Q: The target is a Kickxellaceae member of the membrane-associated proteins in eicosanoid and glutathione metabolism.

Target sequence: MSIVIGTNYVWNIVAASVLNLQAASFVWCAIKQKKRLDLPHHASVGSRETEKLSDEDNEEFTRFQTVKDSYLEYLPIVQSSVLLGGLFFPKVSAYASLGYIVGRLLYSIGYIKSGPDGKKLGDALICPSIITLFGATFYGSIKALGFV

Starting minibinder: GKKLKKKIKKKKHKKNIKKLKKILKILEKIAAKITKLATKIIKKQGKKVEKSGDEDDLFLLIDLINLATAKIGHFQFIIGLLEILIQNEQAQLN

The predicted pose of the binder on its target:
Amino acid sequence: MSIVIGTNYVWNIVAASVLNLQAASFVWCAIKQKKRLDLPHHASVGSRETEKLSDEDNEEFTRFQTVKDSYLEYLPIVQSSVLLGGLFFPKVSAYASLGYIVGRLLYSIGYIKSGPDGKKLGDALICPSIITLFGATFYGSIKALGFV
Amino acid sequence: GKKLKKKIKKKKHKKNIKKLKKILKILEKIAAKITKLATKIIKKQGKKVEKSGDEDDLFLLIDLINLATAKIGHFQFIIGLLEILIQNEQAQLN
Repeated sequence: MSIVIGTNYVWNIVAASVLNLQAASFVWCAIKQKKRLDLPHHASVGSRETEKLSDEDNEEFTRFQTVKDSYLEYLPIVQSSVLLGGLFFPKVSAYASLGYIVGRLLYSIGYIKSGPDGKKLGDALICPSIITLFGATFYGSIKALGFV
Repeated sequence: GKKLKKKIKKKKHKKNIKKLKKILKILEKIAAKITKLATKIIKKQGKKVEKSGDEDDLFLLIDLINLATAKIGHFQFIIGLLEILIQNEQAQLN
């Protein structure tokens, strides 16, 4: 079975572009926030450099770093699933990628403002979006191999 | 029948090509703006490193270069995929 790439795949390309920009923005925001706290660039969560911070400033630093790290951890898998899932199910993968993009925005804003309890709405979009993206990629692959 | 279906298919491909080329132009403009901004930020940080000689400023410069290289390269890859999609649509006209 050959894979034919139709024009609907453009939305998977656009989604990949938005994910790329969103990742860069979270990294940049984390860099700027670290500079606002007068921390050296090499400072990490729980490191010696953060001992000067108040409890409030240390919590803010931790939240920005967590948001950035979570995004970067999943980015390669999500990017590949958007583009590979789009080969089999371009519309489904495009909608799921939109849900992921919006979900990550809600996760980040909620987590930074309110801590772990604030990410709930974002998680409600992220989790189904990831399941859909990975499922579309996996199911499309086994279908192309003839197992279903 | 057959002649009309062929005309409709050809018109659809031409419409798709126009849409894809419009999106390509937007992505190229975005990629160009990001490259320009990244170059400006990296040059500014490079002057800071030259002036201060501080190892921590150098670490930031290296991370900024790596981030810019990765994101610009990823955009170029995505633009390349769109160019291939356009070429595929153009091939359907022949």

A: However plausible, the structures and binding effects here are all computed, not measured.

Q: Binder Leu82 rests against target Ile13. Does Leu82Ile retain less predicted affinity than the start, our first baseline?

A: Yes, it retains less. No reliable pose emerges, so the cause is unclear.

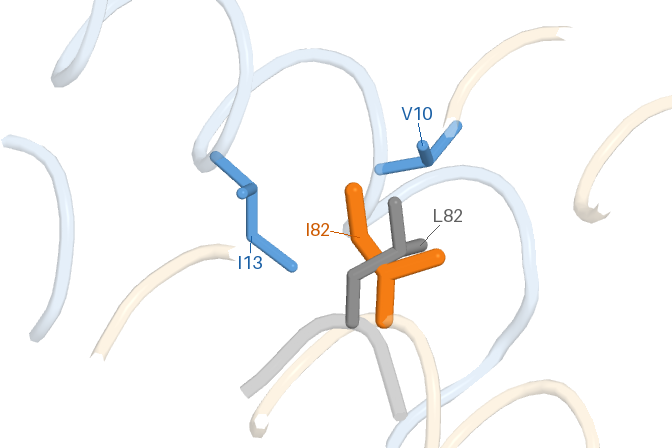
Leu82Ile with target Val10 and Ile13, showing the old side chain in gray, the new in orange and the target's residues in blue. Here and below, any dashes link polar atoms that lie close in one sampled model; the description keeps to bonds found in a majority of the models.

Q: Binder Lys71 hydrogen-bonds to target Asn20 and touches Ala24. Tell me plainly whether Lys71Ser helps or harms predicted binding.

A: Neither, really, so Lys71 stays. The mutant's placement is uncertain, leaving open whether serine replaces those contacts.

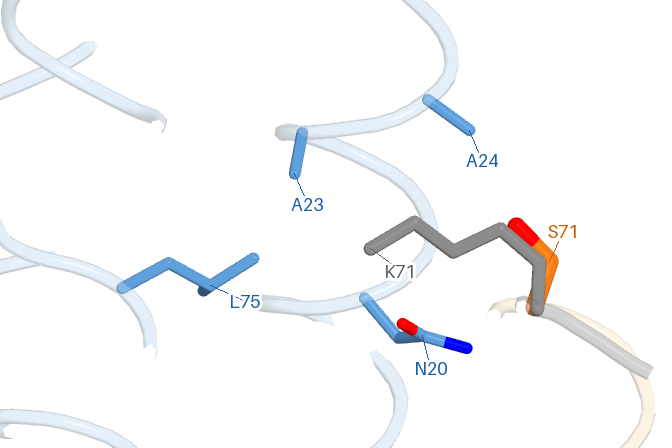
Lys71Ser with target Asn20 and Ala24.

Q: Binder Asp56 touches target Pro40 and hydrogen-bonds to the His41 and His42 backbone. How does Asp56Tyr change binding?

A: It erodes predicted binding. The pose is unresolved, but bulky tyrosine probably cannot reproduce a small carboxylate's bonds to this loop.

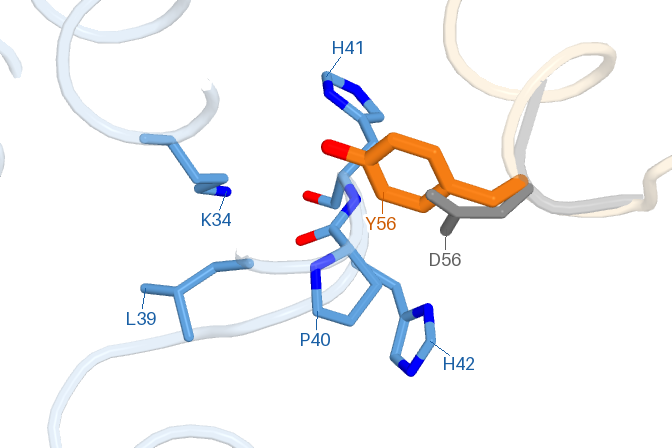
Asp56Tyr laid onto the baseline pose, with target Pro40, His41 and His42.

Q: Binder Ile23 lies against target Val10. Does Ile23Lys retain less affinity?

A: Yes, less is predicted. Its contacts are uncertain, though a charge likely suits this nonpolar patch poorly.

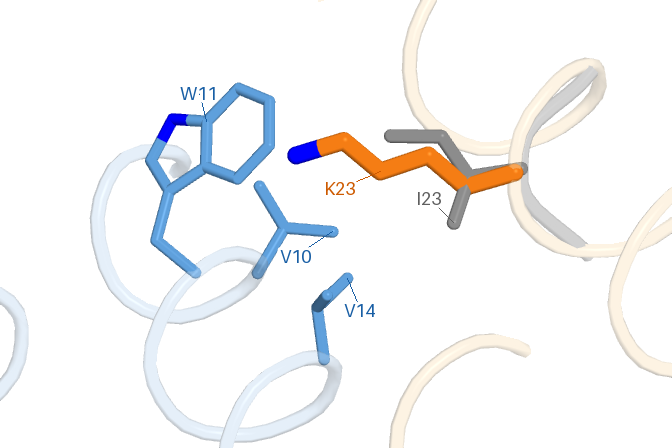
Ile23Lys laid onto the baseline pose, with target Val10, Trp11 and Val14.

Q: Binder Leu27 grazes target Ile13 and Ser17, while binder His74 meets target Asn20 and Gln79. Does Leu27Phe+His74Asn help or harm?

A: It harms predicted binding. There is no dependable pose, and neither substitution can be blamed alone.

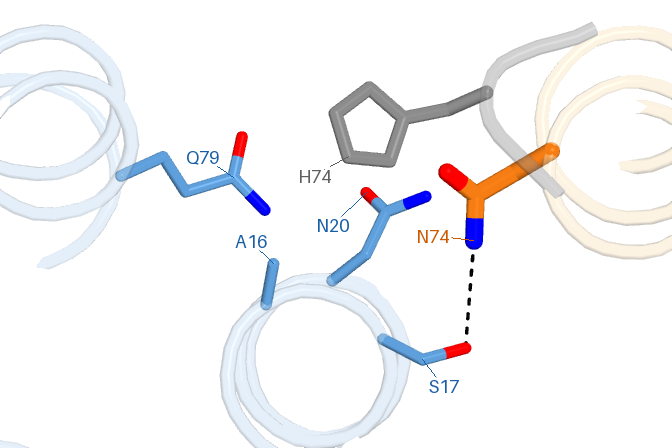
His74Asn with target Ala16, Ser17, Asn20 and Gln79.

Q: Binder Phe77 brushes target Leu83, and binder Leu82 contacts target Ile13. What does Phe77Ile+Leu82Val do?

A: It weakens computed binding, with no clear placement. Both new residues branch near the backbone, which might strain the binder's second helix, but their effects cannot be separated.

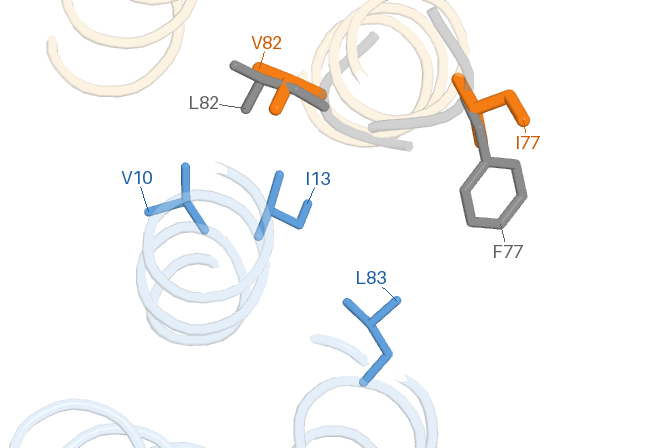
Phe77Ile+Leu82Val with target Val10, Ile13 and Leu83.

Q: Binder Phe75 covers target Ser17, Asn20 and Leu21. Does Phe75Asn lose affinity?

A: No, predicted affinity is about the same, and Phe75 stays. Without a trustworthy pose, tolerance of the lost ring goes unexplained.

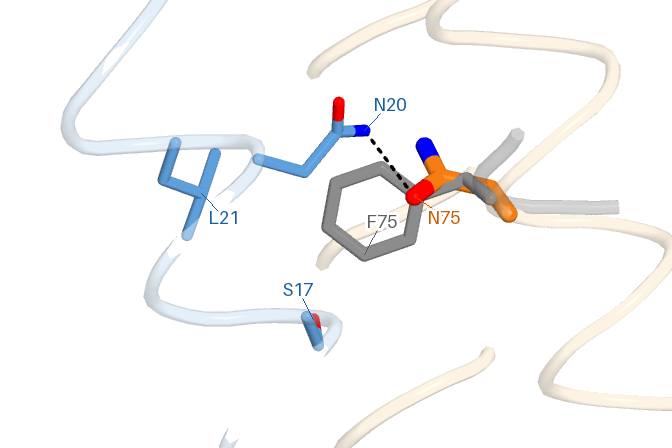
Phe75Asn with target Ser17, Asn20 and Leu21.

Q: Ile30, on the binder's first helix, only just reaches target Leu21. Does Ile30Met help or harm?

A: Neither, by prediction, so the baseline stands. Methionine makes similarly faint contact, which probably explains the indifference.

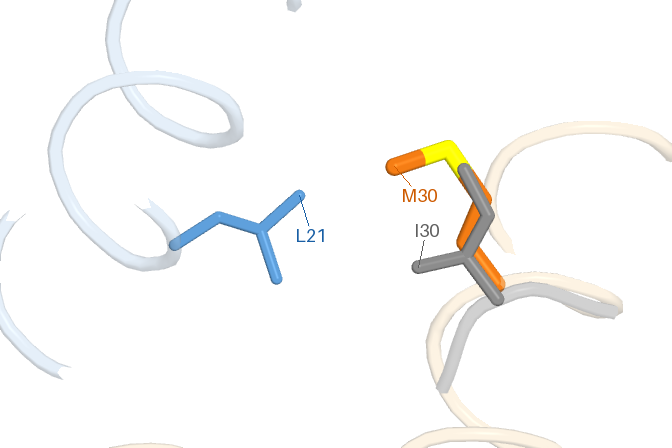
Ile30Met with target Leu21.

Q: Lys19, on the same helix, has no lasting target contact. Explain briefly how Lys19Phe changes binding.

A: It boosts predicted binding and becomes the baseline. Phe19 settles against target Trp11, plausibly burying nonpolar surface that lysine left unused. Elsewhere, binder His74 gains a hydrogen bond to target Asn20, and binder Glu89 stops packing against target Thr7.

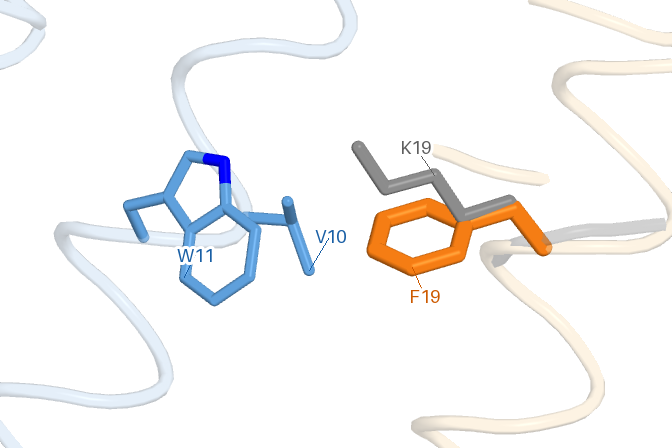
Lys19Phe with target Val10 and Trp11.

Q: Binder Asp63 and His74 hydrogen-bond to target His41 and Asn20, respectively. Does Asp63Asn+His74Arg retain less affinity than the baseline?

A: Yes, far less is predicted, and the pose is unsettled. Losing the carboxylate, fitting in a long cation, or both could be responsible.

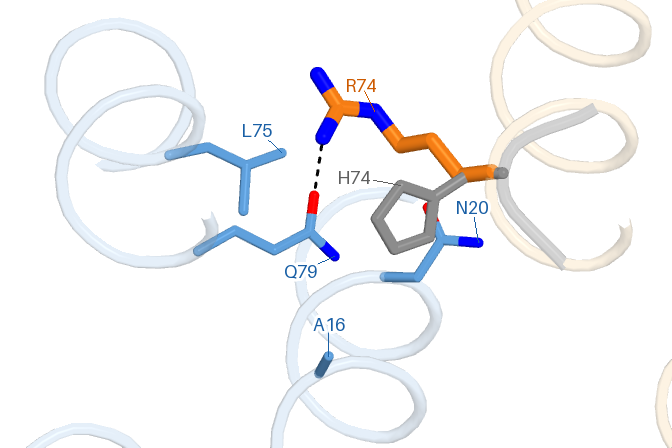
His74Arg with target Ala16, Asn20, Leu75 and Gln79.

Q: Ile78, on the binder's second helix, sits against target Ala16. Does Ile78His help or harm?

A: It helps predicted binding greatly and is carried forward. His78 keeps that contact and hydrogen-bonds to target Ser17, while binder Leu64 gains contact with target Trp28. The bond may contribute, or branched, nonpolar isoleucine may simply fit poorly beside the serine.

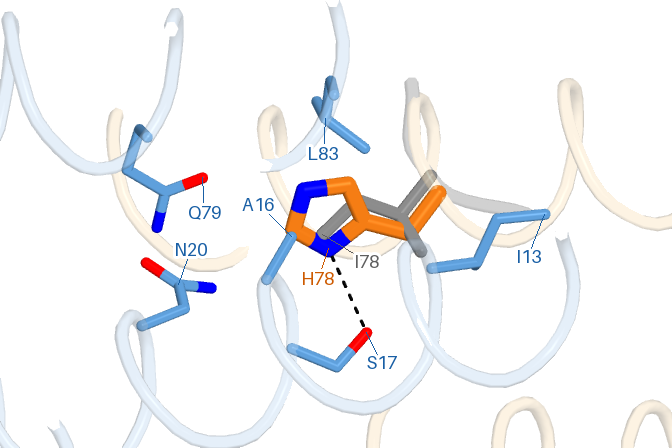
Ile78His with target Ile13, Ala16, Ser17 and Asn20.

Q: Binder Phe75 still spans target Ser17, Asn20 and Leu21. How does Phe75Ile change binding?

A: It erodes modelled binding. Ile75 merely skims target Leu21, and binder Asn88 loses a hydrogen bond to the backbone of target Ile5. Reduced coverage may matter, but asparagine's tolerance on an earlier baseline suggests size is not the whole explanation.

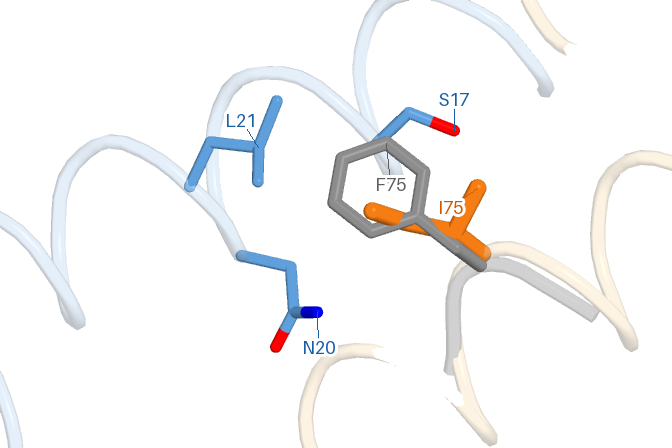
Phe75Ile with target Ser17, Asn20 and Leu21.

Q: Binder Leu27 lightly touches target Ile13 and Ser17. Does Leu27His retain less affinity?

A: No, it is predicted to hold more, and becomes the baseline. His27 presses against target Ser17 and hydrogen-bonds to it, probably giving that hydroxyl a better partner. Binder His78 also gains contact with target Ile13, although binder Asn88 loses its bond to target Ile5.

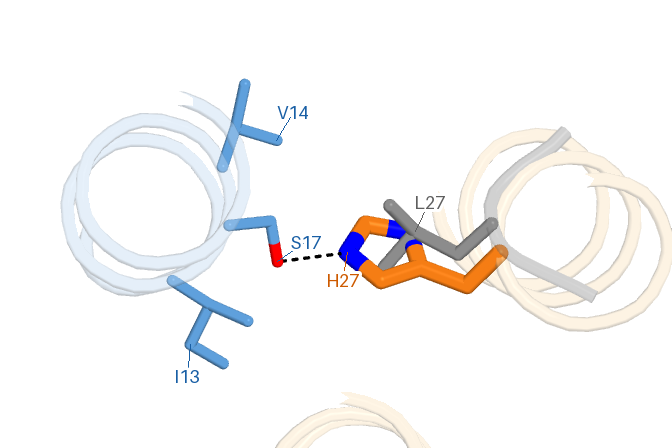
Leu27His with target Ile13, Val14 and Ser17.

Q: With binder His27 bonded to target Ser17, does His27Tyr help or harm?

A: It harms predicted binding. Tyr27 hydrogen-bonds to target Ser17 and the Ile13 backbone, but binder His78 cedes target Ala16 and its Ser17 bond to binder His74, and binder Ile30 loses target Leu21. The larger ring may disturb its neighbours.

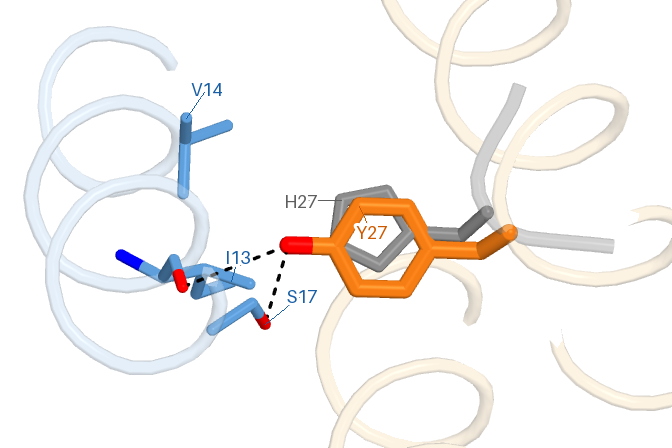
His27Tyr with target Ile13, Val14 and Ser17.

Q: Binder Glu89 now hydrogen-bonds to target Thr7. What does Glu89Asn do?

A: It leaves predicted binding about as is, so Glu89 stays. Asparagine also bonds to that threonine, suggesting the charge is unnecessary.

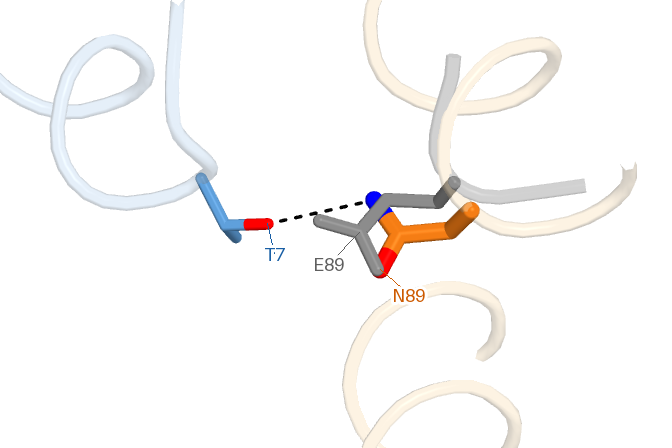
Glu89Asn with target Thr7.

Q: Binder Leu60 nestles against target Ile31 and His41. Does Leu60His retain less affinity?

A: Yes, its computed affinity is lower. His60 hydrogen-bonds to target His41 but loses Ile31, so the nonpolar contact seems worth more than the added bond.

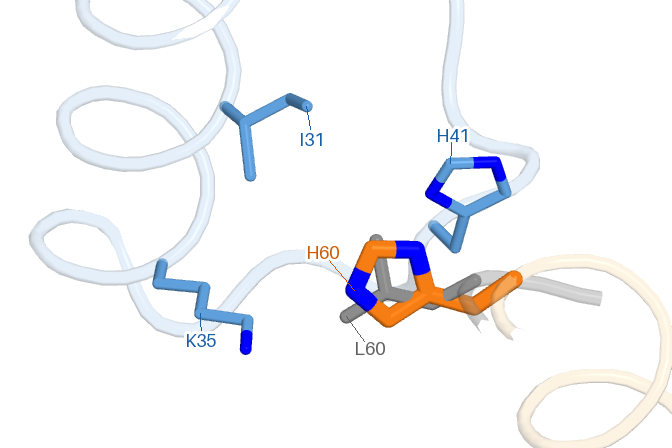
Leu60His with target Ile31, Lys35 and His41.

Q: Binder His78 contacts target Ile13 and Ala16 and bonds to Ser17, while binder Leu82 also meets Ile13. Does His78Ala+Leu82Ile help or harm?

A: It helps predicted binding and is kept. Ala78 hardly reaches target Ile13 and Ser17, while Ile82 maintains the Ile13 contact. Binder His74 gains target Ala16 and a bond to the Ser17 backbone, and binder Leu67 gains target Ala24. A smaller residue may let the helix settle better, but neither substitution is isolated on this baseline.

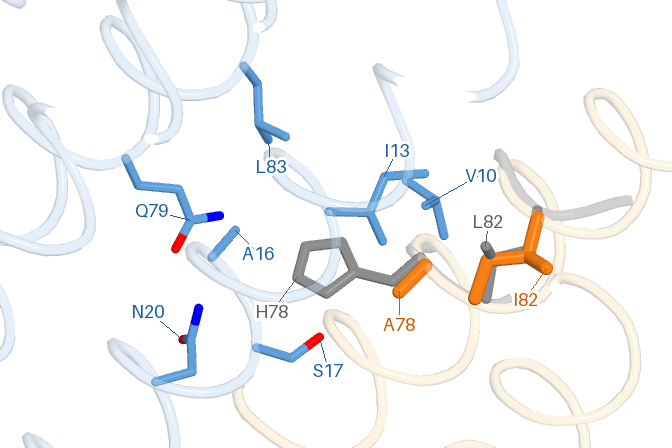
His78Ala+Leu82Ile with target Val10, Ile13, Ala16 and Ser17.

Q: Which design ranks best overall?

A: Lys19Phe+Leu27His+Ile78Ala+Leu82Ile, predicted to bind far better than the start.

Its sequence is: GKKLKKKIKKKKHKKNIKFLKKILKIHEKIAAKITKLATKIIKKQGKKVEKSGDEDDLFLLIDLINLATAKIGHFQFAIGLIEILIQNEQAQLN

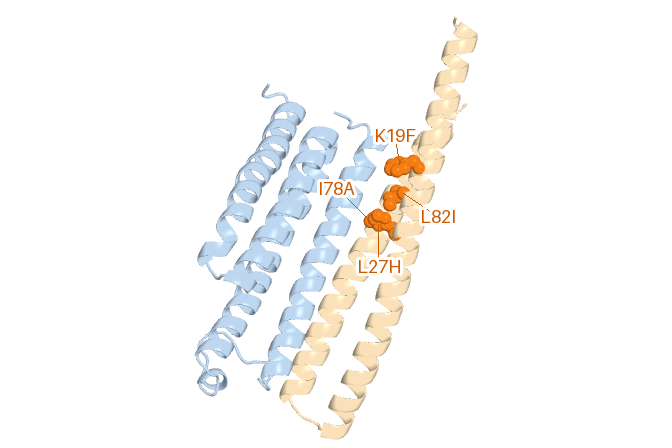
The final complex, with the target pale blue, the binder pale orange and side chains differing from the start as orange spheres.

Q: What does this target want from a binder?

A: The predictions favor nonpolar cover along its helical surface: binder Phe19 on target Trp11, Ile23 on Val10, Leu60 on Ile31 and Ile82 on Ile13. They also favor polar partners for its polar sites, with binder His27 and His74 around target Ser17 and Asn20, and binder Asp56 and Asp63 at the target's His41 loop. At binder position 78, histidine beats isoleucine, and alanine paired with Ile82 does better still, even though Leu82Ile alone sets the starting design back.

They disfavor lysine at binder position 23, tyrosine at 27 or 56, histidine at 60, isoleucine at 75, and especially Asp63Asn+His74Arg. An added hydrogen bond appears to be a poor trade when it costs neighbouring packing.